Q: The target is cyanophage baseplate Pam3 plug gp18 domain-containing protein.

Target sequence: MIEVPLTAIPNQEVSVELAEQDCTIQVRQLGSHTFLSLWLDADLIAENAICMPGVAILQGYIPKFKGNFVLVDSSDPEKQQRSDYRELGSRFLLLYLTEAEVNEQSQFV

Starting minibinder: GKYYFTTVKSPVKPEERDELFSKIRDILVKNFKVDEDRVFPMFYLGENDERRMAVNPFFLSEKDLGVEVDLDELGIDYEIELGEFN

This is the structural model for those sequences.
Amino acid sequence: MIEVPLTAIPNQEVSVELAEQDCTIQVRQLGSHTFLSLWLDADLIAENAICMPGVAILQGYIPKFKGNFVLVDSSDPEKQQRSDYRELGSRFLLLYLTEAEVNEQSQFV
Amino acid sequence: GKYYFTTVKSPVKPEERDELFSKIRDILVKNFKVDEDRVFPMFYLGENDERRMAVNPFFLSEKDLGVEVDLDELGIDYEIELGEFN
């Protein structure tokens, strides 16, 4: 798994290569929730996926993208439904899981 | 804990997605008596490049156990999944 480095700001875009996939990831806080949008090259793969800590972010069958994301609360692993942009990159870490790792960790599928 | 999400199995046109989401949300809020700020859509590129929608997971409380949600009135293909995280 790979950490996607985030800055503690309410709206950002990160360009990163993940498992040979050229991704653009938008992370945006609206109200008390964080949302993720994903492009693979120029294709919008997922839009407005809520980032609930400990829960796989991409839901549904998305054949054009390999892997998934999870937002991990490093300070409170017990199941918070909310995150705070002020702690992105510190308390709240965005992780990319490879397709193999997703299959090994059924709790994120 | 447990979470619950709904996947719309048929394609969802961009101009119709907000109305469809609102209808799904209203049924879920009514049946589970959860706040609207716990129900959100995700739009994604599904099989055969079809634009689809999932309604994000929310946790079931003990009072929600055994509650059945029926979206058949919406005339859509859908799947409801229960998940668990540790």

A: Every structure and outcome here is predicted; none comes from measurement.

Q: Does the binder mutant R38H/Y44M/F59K retain, exceed or fall short of the starting design's binding?

A: It is predicted to fall short. Binder Y44 lies against target A46, G60 and I62, whereas methionine keeps only I62. Binder K59 loses the phenylalanine's contact with target Q81, and H38 trades Q81 for target H33 and R82. Losing two aromatic rings may outweigh the gains.

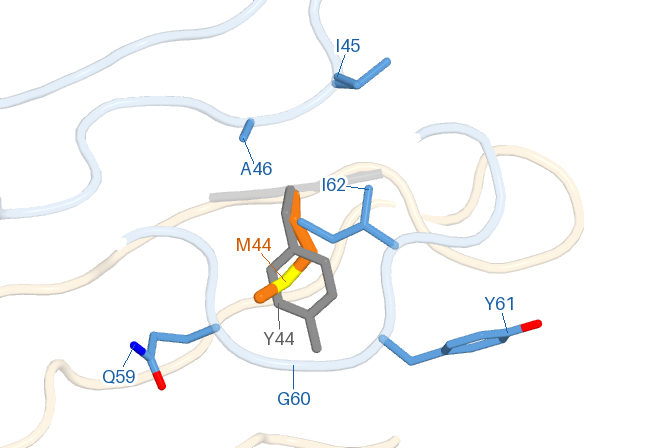
Binder swap Y44M, with the old side chain gray, the new one orange, and target residues including A46, G60 and I62 blue. The close-ups each come from a single predicted structure, whose polar contacts are dashed; the text goes by what most predictions agree on, which may be fewer bonds.

Q: What happens to affinity when D37A/F59I is introduced into the binder?

A: Predicted affinity holds steady, so the start stays. Binder position 37 loses its backbone hydrogen bond to target H33, while I59 keeps target Q81 and adds M52. A branched hydrophobic side chain seems an adequate substitute for the ring in this loop.

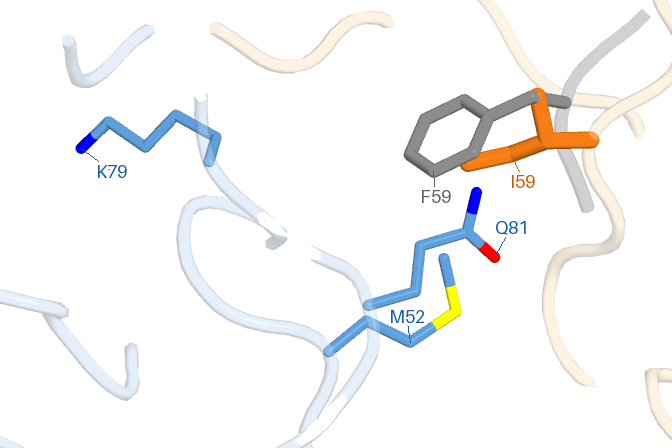
Binder swap F59I with target M52, K79 and Q81.

Q: What's the binding verdict on Y44R/F59L/E84W?

A: Unfavorable: much weaker predicted binding. Binder R44 keeps target G60 and I62 and hydrogen-bonds to the Y61 backbone, but loses A46. Neither binder L59 nor W84 makes a lasting contact, and binder P41 loses its backbone bond to target N48. A charge may suit the largely nonpolar patch around position 44 poorly, though that swap isn't isolated.

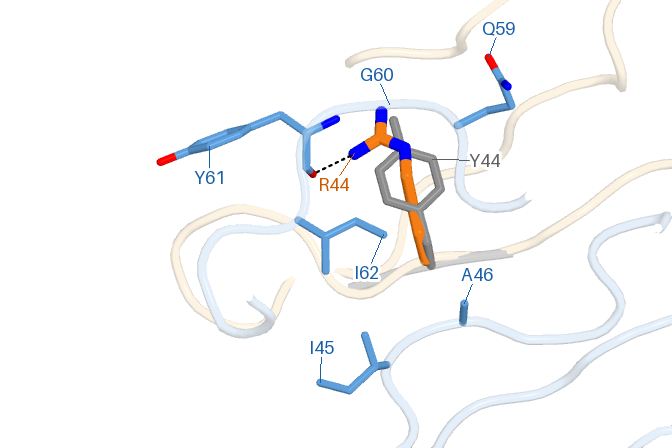
Binder swap Y44R with target A46, G60, Y61 and I62.

Q: Does E47L/E84N/F85R match the starting design's binding?

A: It roughly matches it in the prediction and isn't kept. Binder L47 only grazes target Y61, where glutamate rested, and N84 stays peripheral. Binder R85 exchanges packing against target V55 and K79 for contact with G54 and a hydrogen bond to the P53 backbone, perhaps an even trade.

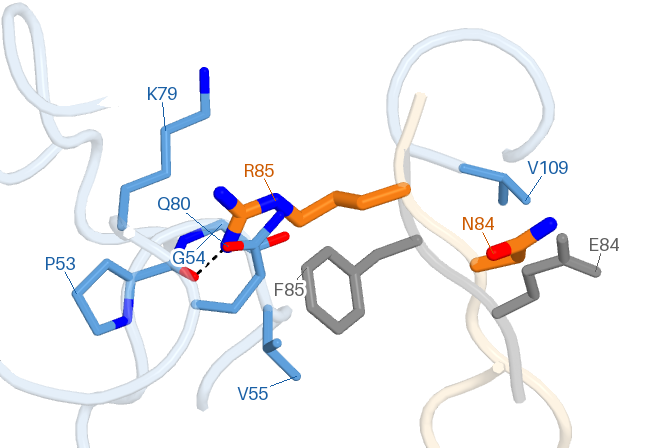
Binder swaps F85R/E84N with target P53, G54, V55 and V109.

Q: How does affinity respond to F5W/L45E/R51F?

A: Computed affinity falls. Binder W5 gains a hydrogen bond to target Q59. Binder E45 forms a salt bridge with target K64, but gives up packing on I45 and sits near the negatively charged D43. Binder F51 cannot make the arginine's bond to the target L44 backbone, and backbone bonds to target H33 and N48 also go. Repulsion and lost bonds plausibly dominate.

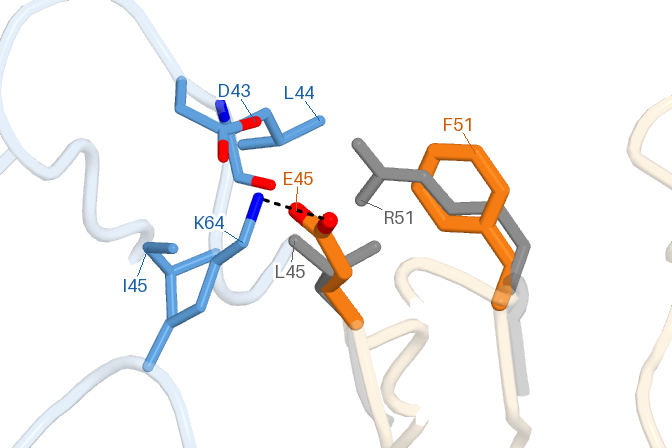
Binder swaps L45E/R51F with target D43, L44, I45 and K64.

Q: What's the verdict on R17V/R38F/L45Q?

A: Indifferent: no real change in predicted binding, so the start remains the best design so far. Binder V17 loses the salt bridge to target E47, while F38 spreads over target H33, M52, Q81 and R82. Binder Q45 keeps its hold on target I45 and hydrogen-bonds to K64. These gains may offset the loss, as may a new bridge from binder R51 to target E47.

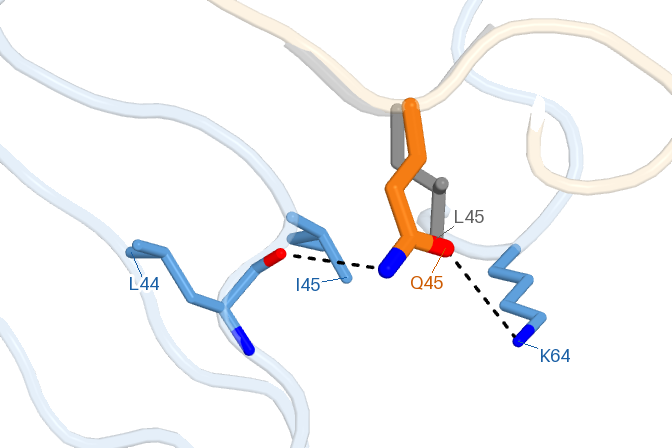
Binder swap L45Q with target L44, I45 and K64.

Q: Does G1N/D37N/D49S retain, exceed or fall short of the start's binding?

A: It is expected to retain it, and isn't adopted. Binder N1 sits off the interface, and N37 preserves the backbone bond to target H33. Binder S49 replaces a salt bridge to target K64 with a hydrogen bond, suggesting that a neutral polar partner suffices there.

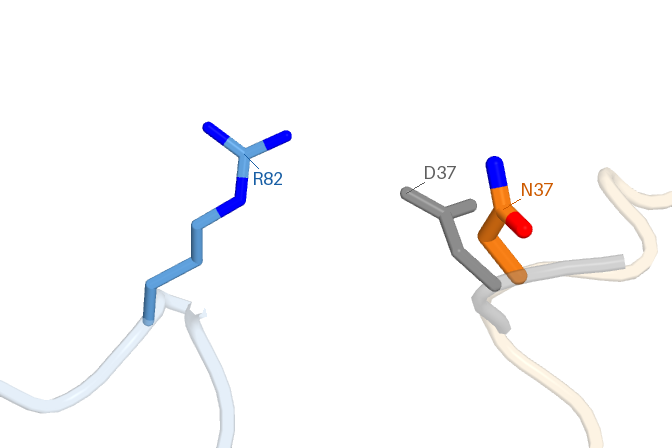
Binder swap D37N with target R82.

Q: What happens to affinity with M42Q/Y44F/L45K?

A: Predicted affinity rises, making this the best design so far. All three swaps lie on the binder's second strand, which pairs with a target strand. Binder Q42 keeps methionine's packing on target A49 and Q59, and adds hydrogen bonds to the I57 and Q59 backbone, a natural job for an amide. Binder F44 covers target G60, Y61 and I62. Binder K45 still rests on target I45 and forms a salt bridge with D43. The binder also shifts, bringing its T7 and K9 into hydrogen bonds with target Q59. No single swap can claim the gain.

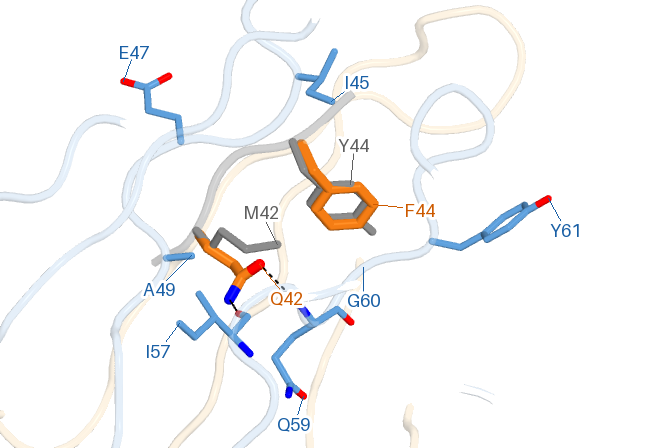
Binder swaps M42Q/Y44F with target A49, I57, Q59, G60 and Y61.

Q: On that new background, what's the verdict on R17D/F43K/K45N?

A: Unfavorable: far weaker modelled binding. The binder can't be placed reliably, so its new contacts are unknown. The swaps remove the positive charges that paired with target E47 and D43, and put an acid where E47's partner was, which may explain some of the drop.

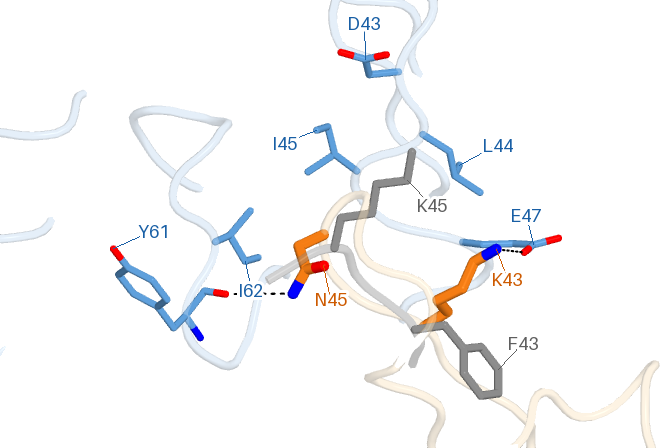
Binder swaps K45N/F43K with target D43, I45 and E47.

Q: How does E47G/N56R compare with the best design so far?

A: It is predicted to fall far short. Beforehand, binder E47 leans on target P63 and binder N56 brushes target Q59; afterward there is no trustworthy arrangement to inspect. Glycine may loosen the strand, or arginine may crowd the interface, but both are guesses.

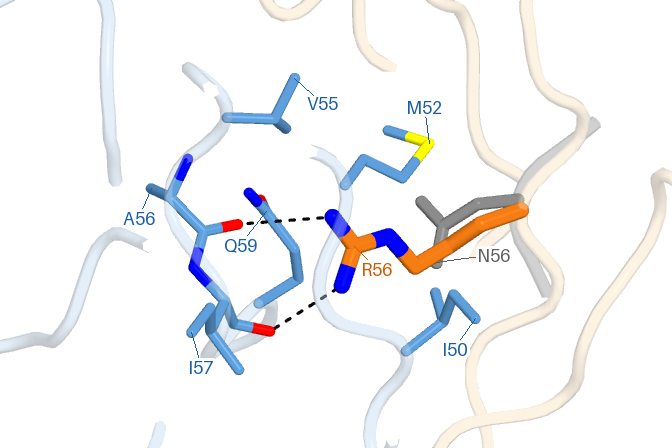
Binder swap N56R with target I50, M52, V55 and Q59.

Q: What does P41D/F43N do to affinity?

A: Predicted affinity falls sharply. Binder D41 loses the proline's backbone bond to target N48, although N43 keeps the backbone pairing with target E47. The binder moves, losing the bonds from its T7 and K9 to target Q59 and the bridge from its R17 to target E47. The original pair may help hold the strand in position.

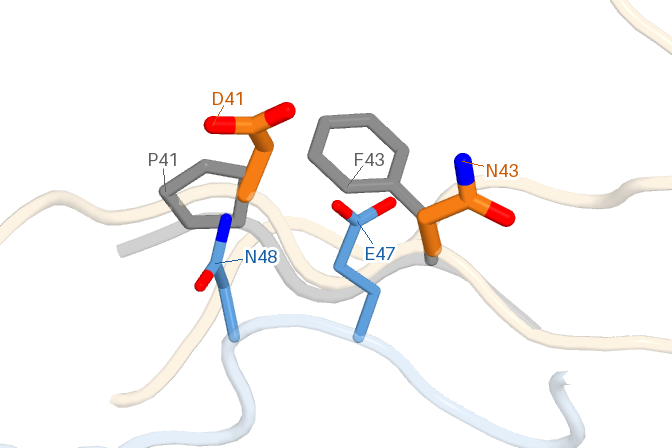
Binder swaps F43N/P41D with target E47 and N48.

Q: What's the binding verdict on R38S/F43N/N86A?

A: Unfavorable: much weaker computed binding. Binder positions 38 and 86 have little or no contact to lose, and N43 still pairs with the target backbone. Yet the same bonds from binder T7, K9 and R17 vanish. Since both F43N mutants show this, the phenylalanine may support the binder's shape, though neither tests it alone.

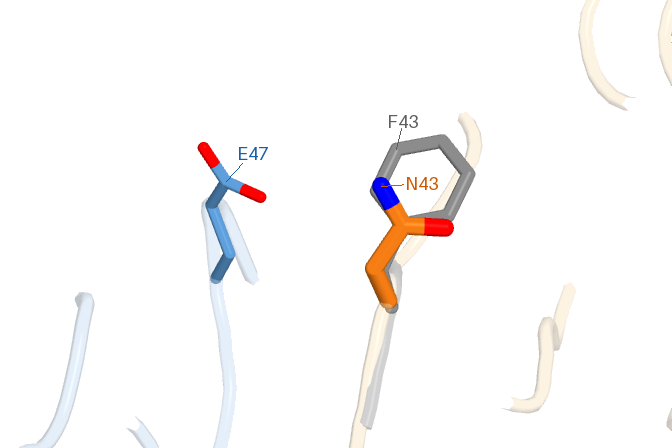
Binder swap F43N with target E47.

Q: Does F40Y/Q42T/E47I retain, exceed or fall short of the best design so far?

A: Its predicted binding falls far short. The shorter binder T42 bonds to the backbone of target N48 instead of I57 and Q59. Binder Y40 hydrogen-bonds to target H33 but loses M52, and I47 moves from target P63 to Y61. The binder resettles, and its T7 and K9 lose their bonds to target Q59. Releasing that target loop is a likely cost.

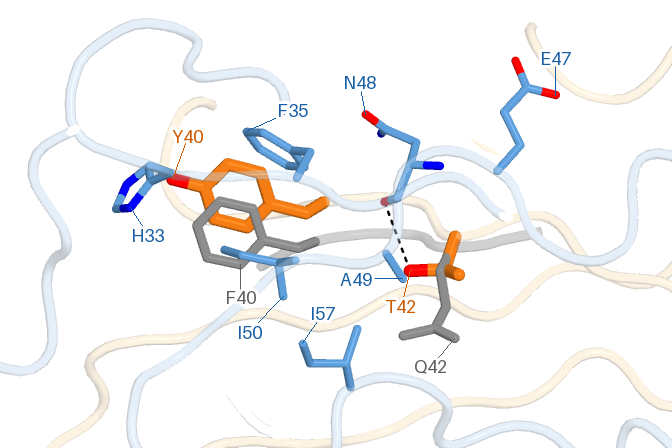
Binder swaps Q42T/F40Y with target H33, F35, N48, A49 and I50.

Q: What happens to affinity when F5Y/N56I is introduced?

A: Modelled affinity rises, and this becomes the best design so far. Both original residues only skim the target. Binder Y5 now lies against target V55 and Q59 and hydrogen-bonds to Q59, while binder I56 also nestles against Q59. Closer packing around this loop apparently outweighs the loss of binder K9's bond to it, though the swaps can't be separated.

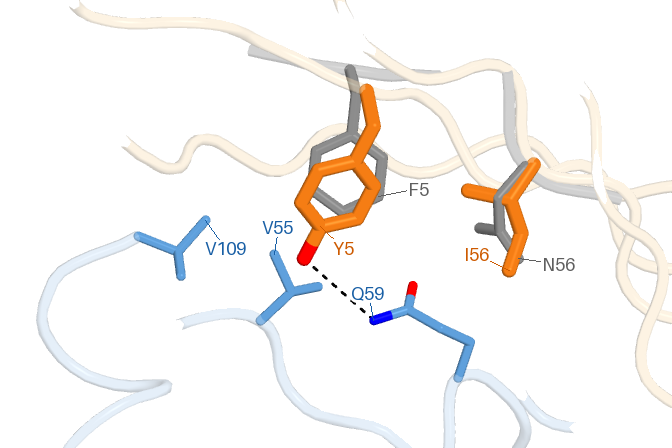
Binder swaps F5Y/N56I with target V55 and Q59.

Q: With those swaps carried forward, what's the verdict on Y3L/V34T?

A: Unfavorable: weaker predicted binding. Binder L3 trades a faint touch on target Q81 for packing on V55, and position 34 stays off the interface. Elsewhere, binder F58 loses target V55 and binder F59 loses target Q81. That disturbance may matter, but other contacts are gained, so the cause is unclear.

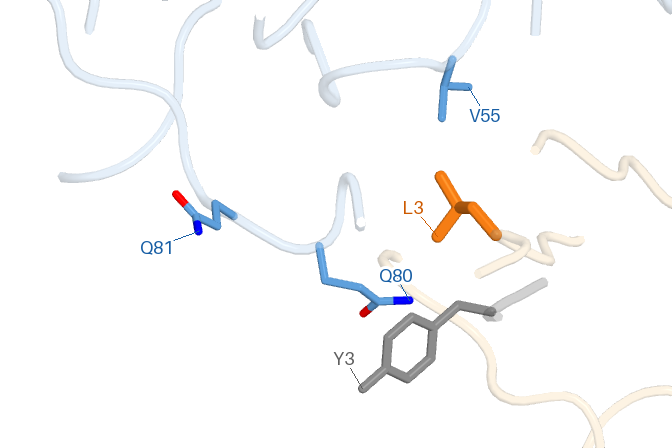
Binder swap Y3L with target V55, Q80 and Q81.

Q: Where does K9L/E81K stand against the best design so far?

A: It retains about the same predicted binding and isn't carried forward. Binder L9, like the lysine, only grazes target Q59 and G60. Binder K81 gains a hydrogen bond to the target Q59 backbone, possibly offset by binder K45 coming close to the positive target K64.

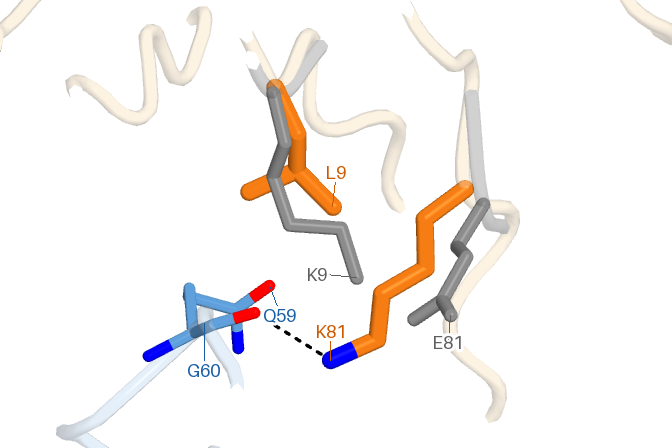
Binder swaps K9L/E81K with target Q59 and G60.

Q: How does affinity respond to Q42H/F59S?

A: It is predicted to fall steeply. Binder H42 keeps the bond to the target Q59 backbone but not to I57, and the small S59 gives up target M52 and Q81. Bonds from binder T7 to target Q59 and from binder P41 to target N48 also disappear. Either swap, or both, could be responsible.

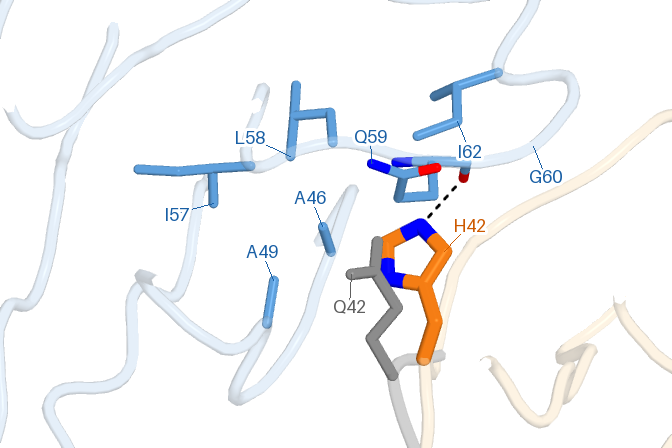
Binder swap Q42H with target A49, I57, L58 and Q59.

Q: What's the verdict on E81K/E84S/F85N?

A: Unfavorable: weaker expected binding. Binder K81 and S84 hardly engage the target, and N85 keeps target V55 but loses M52. Binder Y5 and T7 lose their hydrogen bonds to target Q59, and Y5 slips off V55. The ring at binder 85 may help organize this region, although an arginine there is tolerated in a mutant of the starting design.

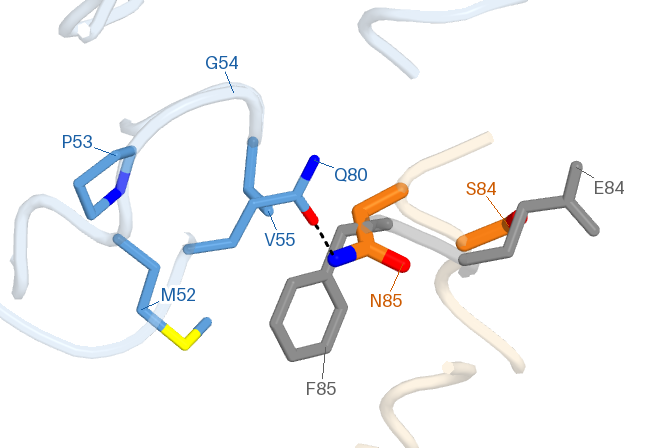
Binder swaps F85N/E84S with target M52, P53 and V55.

Q: Which design is best overall?

A: The one carrying F5Y/M42Q/Y44F/L45K/N56I. It is predicted to bind far better than the start, with a confidently modelled interface.

Its sequence: GKYYYTTVKSPVKPEERDELFSKIRDILVKNFKVDEDRVFPQFFKGENDERRMAVIPFFLSEKDLGVEVDLDELGIDYEIELGEFN

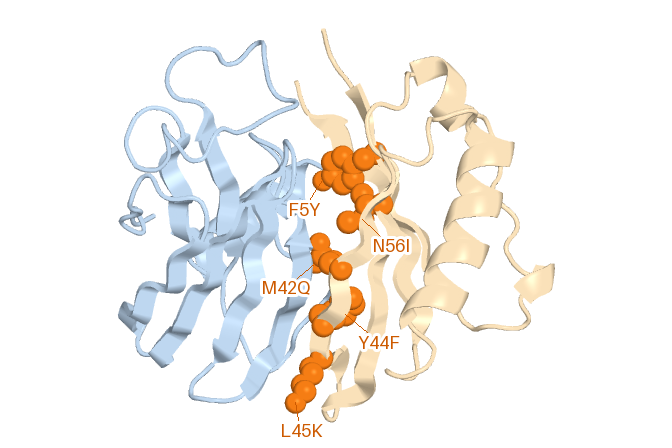
The whole final complex, with the target pale blue, the binder pale orange, and side chains that differ from the start as orange spheres.

Q: What does this target want from a binder?

A: The predictions favor a binder strand whose backbone, at positions 41, 43 and 45, bonds to target N48, E47 and I45. Along it they favor phenylalanine at 40 against target H33, F35 and I50; glutamine at 42 to reach the target I57 and Q59 backbone; an aromatic ring at 44 over target G60 to I62; and lysine at 45 beside target D43.

Around that strand, they favor surrounding target Q59 with binder Y5, T7 and I56, combining hydroxyl hydrogen bonds with nonpolar packing. Hydrophobic side chains at binder 58, 59 and 85 cover the patch around target M52 and V55. Salt bridges from binder R17 to target E47 and binder D49 to target K64 look more replaceable.

The predictions disfavor mutants with a polar residue in place of binder F43, threonine or histidine at 42, methionine or arginine at 44, an acid at 45, or lysine or serine at 59, as well as the E47G/N56I pair. Every swap comes with others, so these preferences are inferences from combinations.